The target is a bacterial adenine-specific DNA methyltransferase, an enzyme that methylates adenine within a particular DNA sequence. The site is mostly loops, with a hydrophobic patch flanked by lysines and arginines.

Target sequence: MSDPVQVAKPFLKWAGGKRWLVSSHSYLLPRTFNRYIEPFLGSGAVFFSLRPKEAILSDSNERLIDCYLTVKADPDGVWRYLREFKRDHSDKFYYEIRNAAFRSPAKTAAQFIYLNRTCFNGIYRENLRGVFNVPRGTKDSVIFPDDDFNAISKLLKPVQLLSGDFAGSLQAAKKGDFVFVDPPYTVRHNSNGFVKYNQKIFDWKDQIRLRDEVKAAASRGAKLLITNANHPSIIELYDGIGSATALNRASVISGDSTSRGRYSELVITIGY

The starting binder has 75 residues, forming two helices joined by an aspartate-rich loop: EIRKFFRAMIEEFKNFLDINQIFERYKENGGSDYDDDDDDDEEENFREFLKSFQILLRRYLELFFKFIFKEFFKR

Predicted starting complex, target first:
Amino acid sequence: MSDPVQVAKPFLKWAGGKRWLVSSHSYLLPRTFNRYIEPFLGSGAVFFSLRPKEAILSDSNERLIDCYLTVKADPDGVWRYLREFKRDHSDKFYYEIRNAAFRSPAKTAAQFIYLNRTCFNGIYRENLRGVFNVPRGTKDSVIFPDDDFNAISKLLKPVQLLSGDFAGSLQAAKKGDFVFVDPPYTVRHNSNGFVKYNQKIFDWKDQIRLRDEVKAAASRGAKLLITNANHPSIIELYDGIGSATALNRASVISGDSTSRGRYSELVITIGY
Amino acid sequence: EIRKFFRAMIEEFKNFLDINQIFERYKENGGSDYDDDDDDDEEENFREFLKSFQILLRRYLELFFKFIFKEFFKR
């Protein structure tokens, strides 16, 4: 006898997904918490694993949040349009859908999911005008056997979904809340050439702002887990704030063990 | 106009190269959904890039033929 909530799984591929955290390092998560708060939602891997009774999920990407809101509100509509897109799927159809604008929220959400599943490696990128510009990939699986948007909708019912800056959801954190913070891994003096082609989303000043909001939430009694680059600038930024653990991911680093050490993840836990 | 067509084409291919570079960095650095599958094979990744490039090139060739055909019959 299956629990519908138990079959709800991440339905989007997104940068910064943390499936490895919940699959291999669940001991780092707090044993108990009141609400769950995730200010950099992305694919929501940790949320879908925890299945919290009450949550605030946010992301600065408005289109991402609109997709979640629509799946929450109208999962059957999203499913029907996604099936239509599967029927008509081709390389040419991909570009027709990428260029399309729809009035229907359900069709727009299905468009978002369709492009995510059929574009080049599931990468989300926009041009300077805010238009999704990722080319057609090689995958044709528009629908997966384990898709269950009704289950996802049910899981999202008690969830507040917000688009906006991370400060909004972090400032809402109260005593006993668990905040999972997975920002972009920007480091001090980071040379990022492709920032020139896209609007800069998260810079070092934002890392400092985030640290300040994390510290403030902790002072209010929140439990926090922060993931970030295992880099001297990040370690220094959080010095004296919580407990830092460096983790290595075997599936990410195949080959040189010295290279592995420089690209490991940093986990900072606060208040538990 | 033909200048606008080629400008759009060049921009899209430049964006594709940038996007591929971003993807490769994510795979090298980890911490993303993009590295959770069994296609970490460098030859497989390059083959996938080439196929996506070929699809994009064919799209622009088809658009170019439509543009030329339309201009030819307009005189």

All structures and effects here come from calculation, and none has been measured in an experiment. Every change is in the binder, and the contact partners named belong to the target.

## Trial 1

Aspartate 18 to glutamate, phenylalanine 23 to valine and isoleucine 55 to threonine go in together. Asp18 grazes the target's Tyr197, Phe23 rests on Asn121 and Ile123, and Ile55 lies against Asp91 and Arg136.

Predicted binding is about the same, so the starting design stays. Glu18 hydrogen-bonds to Tyr197, while Val23 and Thr55 keep their partners, with Val23 also reaching Phe120. Smaller side chains seem tolerable at 23 and 55.

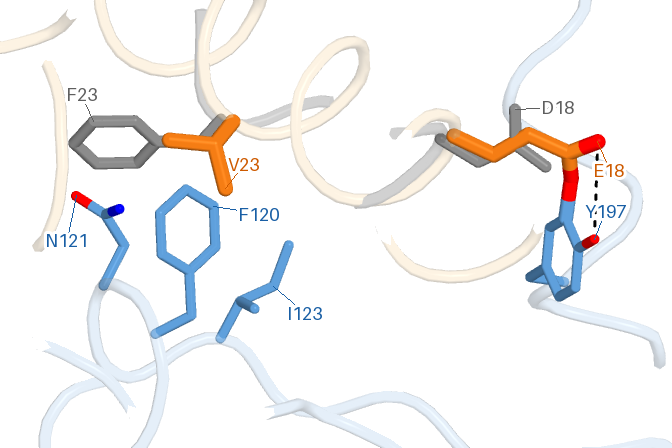
Phenylalanine 23 to valine and aspartate 18 to glutamate, with old side chains gray, new ones orange, and the target's Phe120, Asn121, Ile123 and Tyr197 blue. In every panel, a dashed line is a polar contact in that particular model; some don't hold up in repeat predictions, and the text doesn't count them.

## Trial 2

Next come glutamate 12 to lysine, leucine 56 to arginine and lysine 66 to leucine. Glu12 forms a salt bridge with the target's Arg98, Leu56 touches Tyr95, and Lys66 sits near the like-charged Lys92.

Predicted binding is far weaker, with no reliable placement of the binder. Lys12 may repel Arg98, and Arg56 may bring charge into a hydrophobic contact.

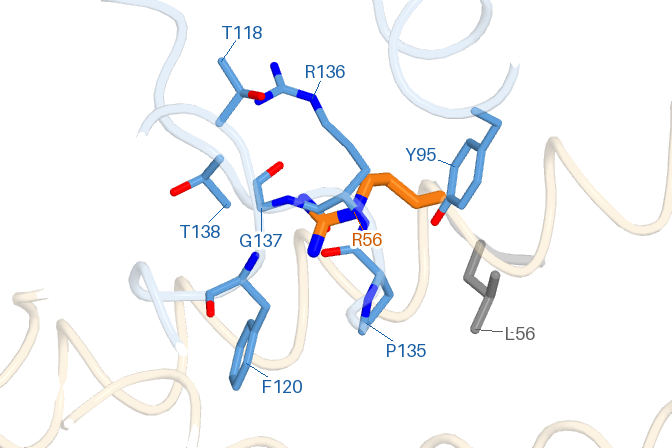
Leucine 56 to arginine, overlaid on the earlier pose, near the target's Tyr95, Phe120 and Pro135.

## Trial 3

The changes are glutamate 12 to aspartate, arginine 25 to alanine and tyrosine 26 to lysine. The original residues meet the target's Arg98, Phe194 and Ala15, respectively.

The variant has weaker predicted binding. Asp12 preserves the salt bridge, but neither Ala25 nor Lys26 holds a steady contact, making that lost packing the likelier cause.

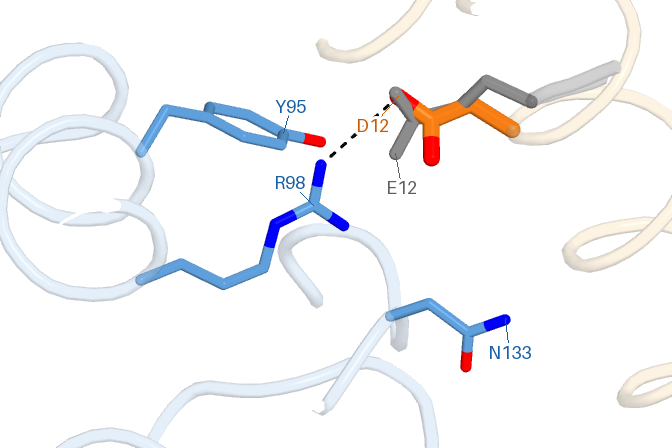
Glutamate 12 to aspartate, with the target's Tyr95, Arg98 and Asn133.

## Trial 4

This trial combines asparagine 20 to methionine, tyrosine 34 to leucine and aspartate 35 to proline. Asn20 touches the target's Phe120, and Asp35 pairs with Arg249. Tyr34 nestles between the Lys13–Ala15 and Asn121–Ile123 loops, hydrogen-bonding to both backbones.

Predicted binding weakens sharply, and the binder shifts. Met20 loses contact, Leu34 only brushes the target, and Pro35 takes over part of the tyrosine's niche. The binder's Phe16, Ile19 and Phe23 also lose packing, suggesting that the disruption extends along the first helix.

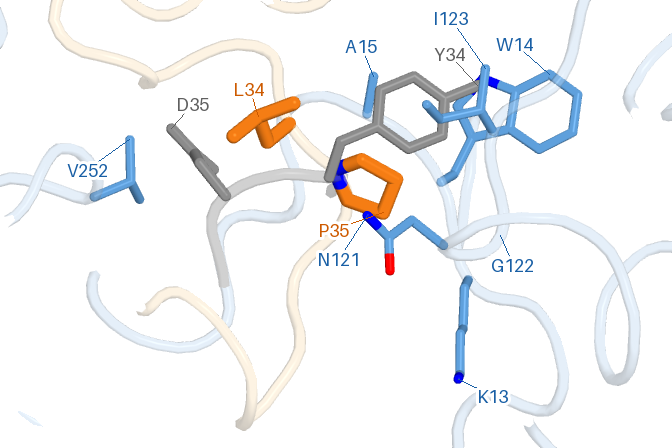
Tyrosine 34 to leucine and aspartate 35 to proline, with the old binder overlaid on the new pose, near the target's Lys13, Trp14 and Ile123.

## Trial 5

Here the changes are aspartate 18 to leucine, asparagine 20 to phenylalanine and arginine 25 to leucine. Asp18 skims the target's Tyr197, Asn20 meets Phe120, and Arg25 leans on Phe194.

The result is much weaker predicted binding, without a dependable pose. No contacts can be read to explain it, though a ring at 20 might crowd Phe120.

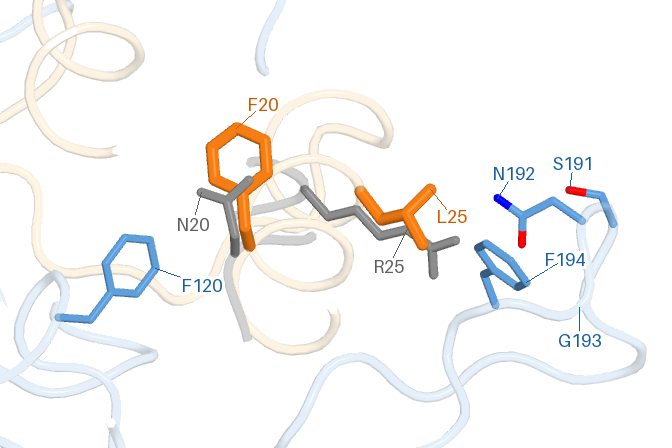
Arginine 25 to leucine and asparagine 20 to phenylalanine, with the target's Phe120 and Phe194.

## Trial 6

Glutamate 12 to arginine is joined by phenylalanine 16 to methionine and leucine 56 to phenylalanine. Glu12 pairs with the target's Arg98, Phe16 sits against Phe120 and Pro135, and Leu56 meets Tyr95.

Predicted binding is far weaker, and the placement is uncertain. As in trial 2, a positive residue replaces Arg98's partner, but both trials also alter 56, so charge reversal is only one suspect.

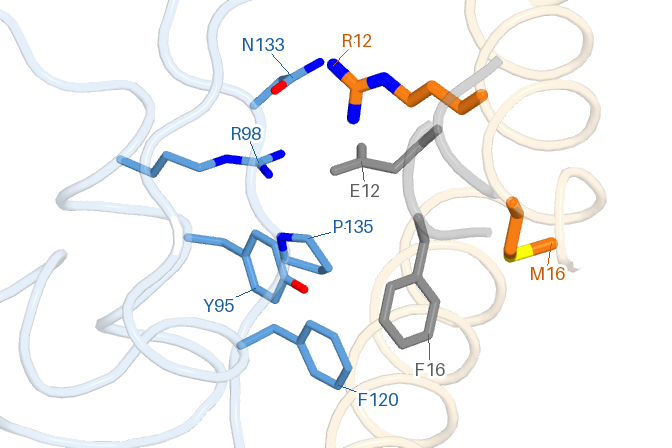
Phenylalanine 16 to methionine and glutamate 12 to arginine, overlaid on the earlier pose, near the target's Arg98, Phe120 and Pro135.

## Trial 7

This variant carries isoleucine 19 to valine, phenylalanine 49 to tyrosine and isoleucine 55 to arginine. Ile19 fits among the target's Phe120, Ile123, Arg125 and Val134. Phe49 touches Phe120, and Ile55 touches Asp91 and Arg136.

The binder moves, and predicted binding becomes much weaker. Val19 no longer reaches Arg125, and Tyr49 hardly meets Phe120. Arg55 gains a salt bridge to Asp91 but sits beside the positive Arg136. Looser packing and repulsion probably outweigh the new pairing.

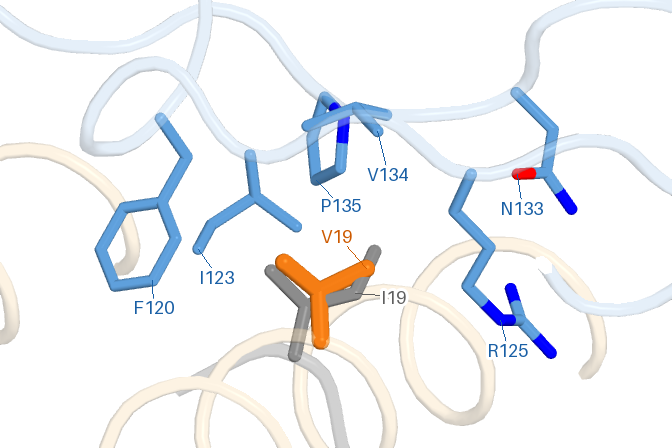
Isoleucine 19 to valine among the target's Phe120, Ile123, Arg125 and Val134.

## Trial 8

Now come arginine 7 to glutamate, aspartate 33 to tyrosine and arginine 59 to histidine. Arg7 has no steady partner, Asp33 hydrogen-bonds to the target's Ser43, and Arg59 rests on Tyr95 near the like-charged Arg98.

Predicted binding is essentially unchanged, leaving the starting design in place. Glu7 stays free, and His59 keeps Tyr95 without the charge conflict. Tyr33 picks up Ala15 and Ile123 while the binder's Tyr34 loses them, which looks like an even trade.

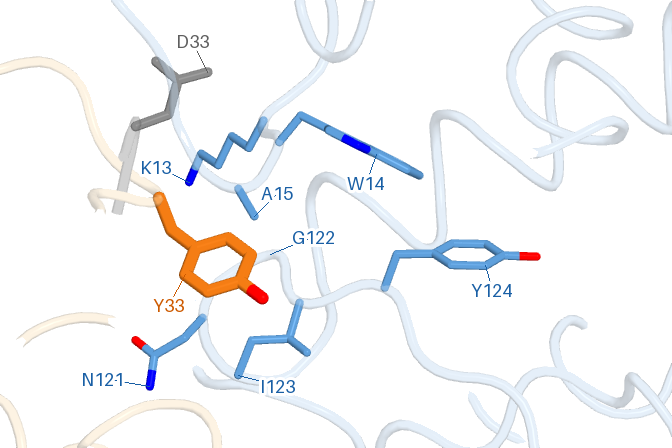
Aspartate 33 to tyrosine, with the target's Trp14, Ala15 and Ile123.

## Trial 9

Isoleucine 22 to aspartate and glutamate 28 to lysine accompany arginine 59 to histidine. Ile22 lies against the target's Arg125 and Phe194, Glu28 grazes Tyr263, and Arg59 touches Tyr95 near Arg98.

Predicted binding is stronger, and all three changes carry forward in the best design so far. Asp22 keeps both partners and adds a salt bridge to Arg125, His59 still meets Tyr95, and Lys28 has no steady contact. The binder's Tyr26 and Gly30 gain hydrogen bonds to Gly16 and Arg249. Better charge matching plausibly helps, although His59 brought no net gain in trial 8's combination.

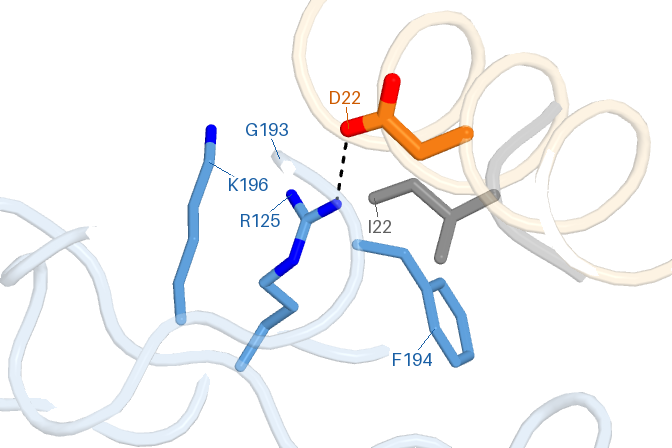
Isoleucine 22 to aspartate beside the target's Arg125 and Phe194.

## Trial 10

The loop receives aspartate 33 to glutamine, tyrosine 34 to proline and aspartate 39 to glutamate. In the best design so far, Asp33 touches the target's Gly17, Tyr34 meets Trp14, Ala15 and Gly122, and Asp39 has no steady partner.

With stronger predicted binding, this becomes the best design so far, and all three changes stay. Pro34 keeps the tyrosine's partners, adds Lys13 and Ile123, and makes a backbone hydrogen bond with Trp14. The binder's Asp35 gains a salt bridge to Lys13, while Gln33 and Glu39 touch little or nothing. Proline's rigid ring may hold the loop in a shape that fits.

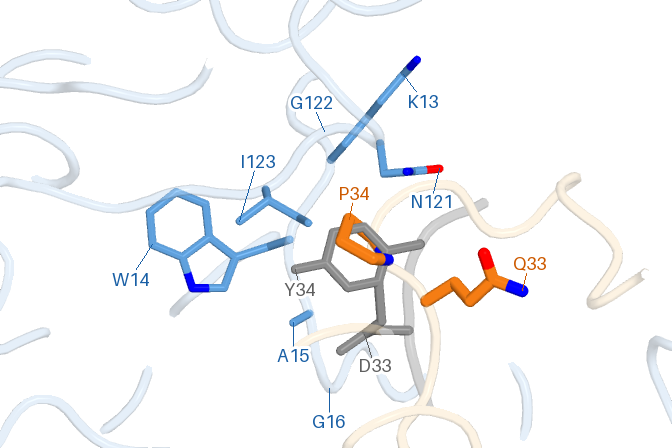
Tyrosine 34 to proline and aspartate 33 to glutamine, near the target's Lys13, Trp14, Ala15 and Ile123.

## Trial 11

The next set is aspartate 38 to proline, asparagine 45 to glutamine and leucine 50 to glutamine. Only Asp38 has a steady partner, forming a salt bridge with the target's Lys139.

Predicted binding comes out weaker. None of the new residues holds a contact, and the binder also loses the Asp35 bridge to Lys139 and the Pro34 bond to Trp14. Proline at 38 probably costs both charge and loop shape.

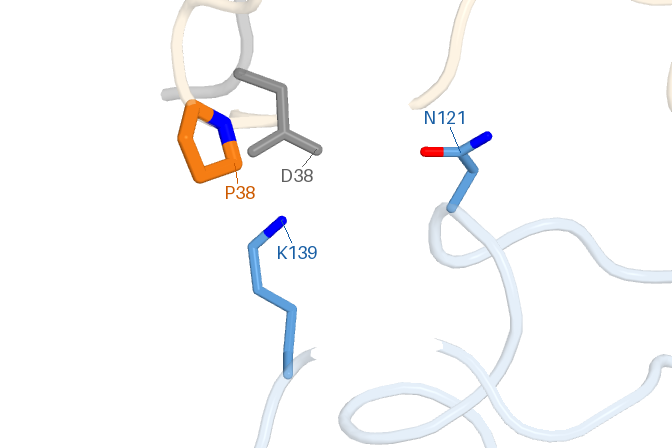
Aspartate 38 to proline, with the target's Asn121 and Lys139.

## Trial 12

This trial makes glycine 31 to glutamate, serine 32 to methionine and proline 34 to tyrosine. Gly31 grazes the target's Arg249, Ser32 hydrogen-bonds to Arg249 and the Gly16 backbone, and Pro34 fills the niche by Trp14.

The pose shifts, and predicted binding is weaker. Glu31 takes over the Gly16 bond and Met32 touches Ala15, but Tyr34 finds no steady partner. Tyrosine occupied this niche earlier, so its fit apparently depends on the surrounding loop.

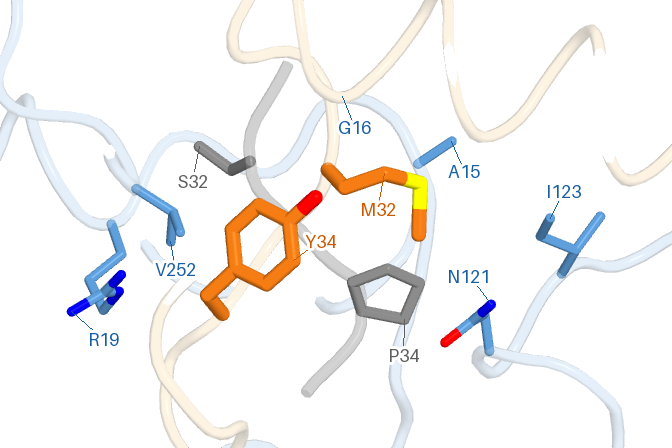
Proline 34 to tyrosine and serine 32 to methionine, with the old binder overlaid on the new pose, near the target's Ala15, Gly16 and Ile123.

## Trial 13

Tyrosine 26 to alanine comes with glutamate 42 to aspartate and serine 52 to tyrosine. Tyr26 touches the target's Ala15 and hydrogen-bonds to Gly16, while Glu42 is free. Ser52 sits against Phe120 and bonds to the Arg136 backbone.

Predicted binding turns far weaker. Ala26 loses contact, Asp42 skims Lys139, and Tyr52 lies on Phe120, Gly137 and Thr138 without serine's hydrogen bond. The binder shifts and loses several loop contacts, perhaps pushed by the bulk at 52 and freed by the loss at 26.

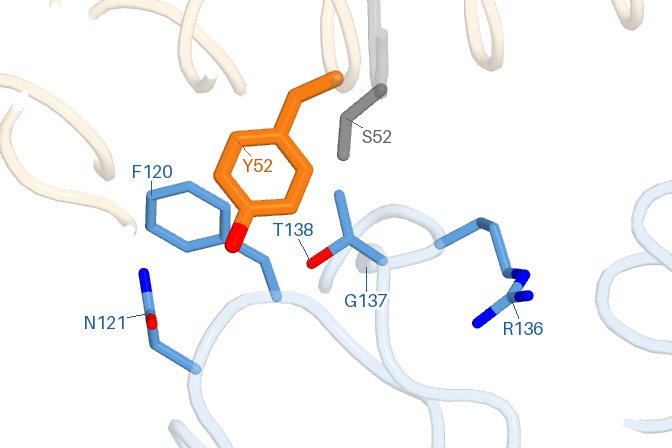
Serine 52 to tyrosine, with the target's Phe120, Arg136, Gly137 and Thr138.

## Trial 14

The changes are phenylalanine 16 to leucine, proline 34 to aspartate and aspartate 38 to glutamate. Phe16 meets the target's Phe120 and Pro135, Pro34 sits by Trp14, and Asp38 pairs with Lys139.

Weaker predicted binding follows. Leu16 keeps both partners, but Asp34 leaves the niche to hydrogen-bond with Lys18, Arg19 and Ser43. Glu38 loses contact, and the binder's Asp35 loses its lysine partners. The new bonds seemingly cannot replace the lost packing and salt bridges.

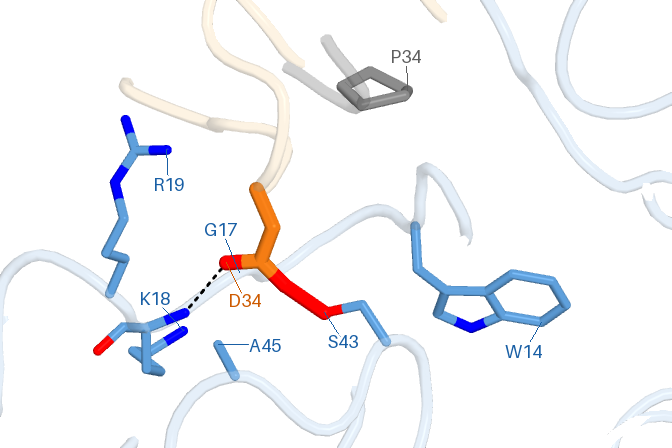
Proline 34 to aspartate, with the old binder overlaid on the new pose, near the target's Trp14, Lys18, Arg19 and Ser43.

## Trial 15

Phenylalanine 16 to arginine, aspartate 41 to glutamate and leucine 56 to glutamate are tested together. Phe16 covers the target's Phe120 and Pro135, Asp41 is free, and Leu56 touches Tyr95.

Predicted binding is much weaker, and the binder is displaced. Arg16 retains only Pro135, Glu56 swaps Tyr95 for Pro135, and Glu41 stays free. Charged groups are probably poor substitutes on this hydrophobic surface.

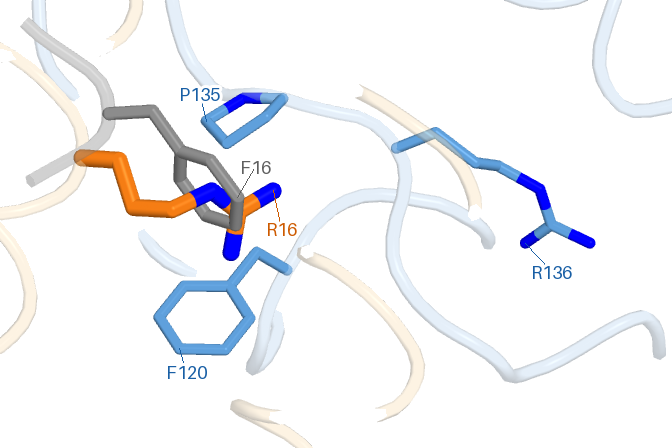
Phenylalanine 16 to arginine, with the target's Phe120, Pro135 and Arg136.

## Trial 16

This variant has tyrosine 26 to methionine, aspartate 35 to asparagine and aspartate 36 to asparagine. Tyr26 meets the target's Ala15 and Gly16, Asp35 pairs with Lys13 and Lys139, and Asp36 pairs with Arg19.

Predicted binding weakens as the pose shifts. Met26 only brushes Ala15, Asn35 hardly reaches Lys13, and Asn36 loses contact. Asparagine keeps aspartate's size without its charge, so the missing salt bridges are a likely cause, alongside tyrosine's lost hydrogen bond.

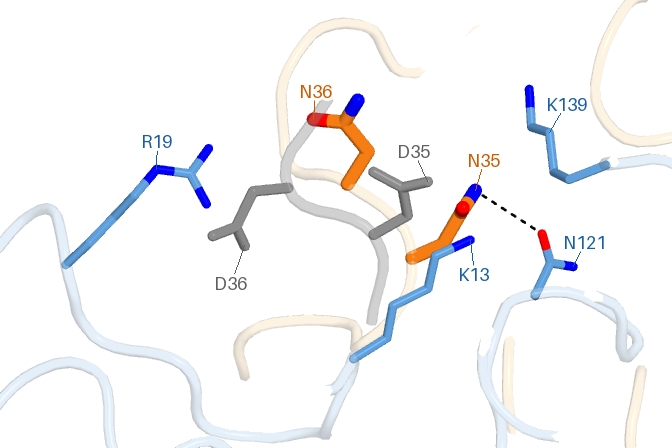
Aspartate 35 to asparagine and aspartate 36 to asparagine, with the target's Lys13, Arg19 and Lys139.

## Trial 17

Glutamate 12 to proline is combined with asparagine 29 to aspartate and serine 52 to tyrosine. Glu12 pairs with the target's Arg98, Asn29 grazes Tyr263, and Ser52 contacts Phe120 and Arg136.

No trustworthy pose emerges, and predicted binding is far weaker. Proline removes the salt bridge and could kink the first helix, while Tyr52 may again be too bulky.

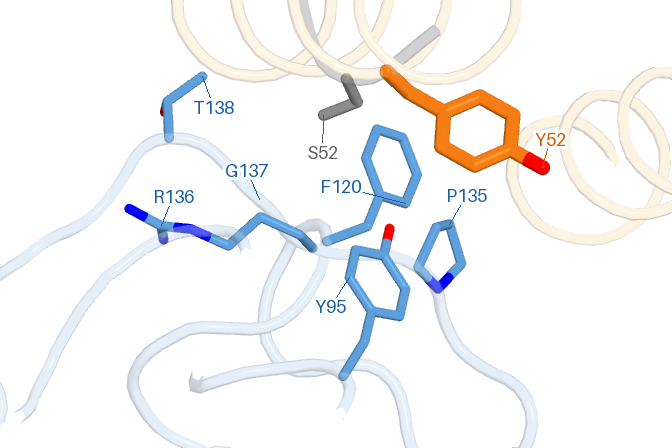
Serine 52 to tyrosine, near the target's Phe120, Pro135 and Arg136.

## What this target wants

The best design overall comes from trial 10, with a confidently modelled interface and stronger predicted binding than the start: EIRKFFRAMIEEFKNFLDINQDFERYKKNGGSQPDDDDEDDEEENFREFLKSFQILLRHYLELFFKFIFKEFFKR

It carries Asp22, Lys28 and His59 from trial 9, plus Gln33, Pro34 and Glu39.

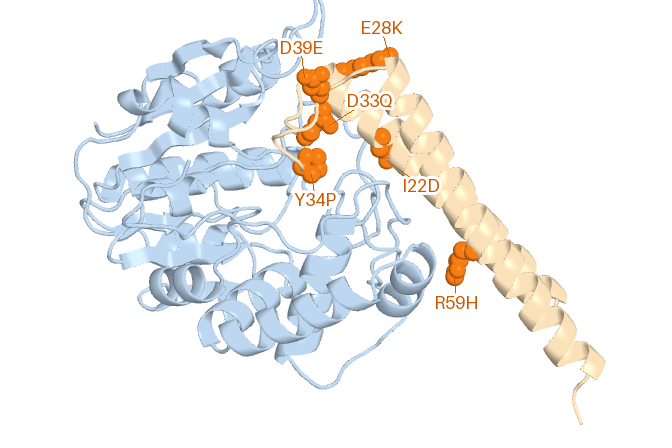
The final complex, with the target pale blue, the binder pale orange, and side chains that differ from the start as orange spheres.

Every trial made several changes at once, so preferences at single positions are inferences. The predictions favor hydrophobic binder residues at 16, 19, 23 and 56, covering the target's Phe120, Ile123, Pro135 and Tyr95. They also favor tyrosine at 26 to reach Ala15 and Gly16, and a small serine at 52 to bond with the Arg136 backbone.

In the binder's loop, the favored arrangement is serine at 32, proline at 34 in the niche by the target's Trp14, and aspartates at 35, 36 and 38 facing Lys13, Arg19 and Lys139. Position 12 suits an acid opposite the target's Arg98. Asp22 and His59 also suit the basic surroundings, although Asp22's salt bridge is not a steady contact in the final model.

The predictions argue against positive charge at binder positions 12 and 55, any charge at 16 or 56, bulk at 20 or 52, and changes that neutralize the loop's aspartates or pull position 34 out of its niche.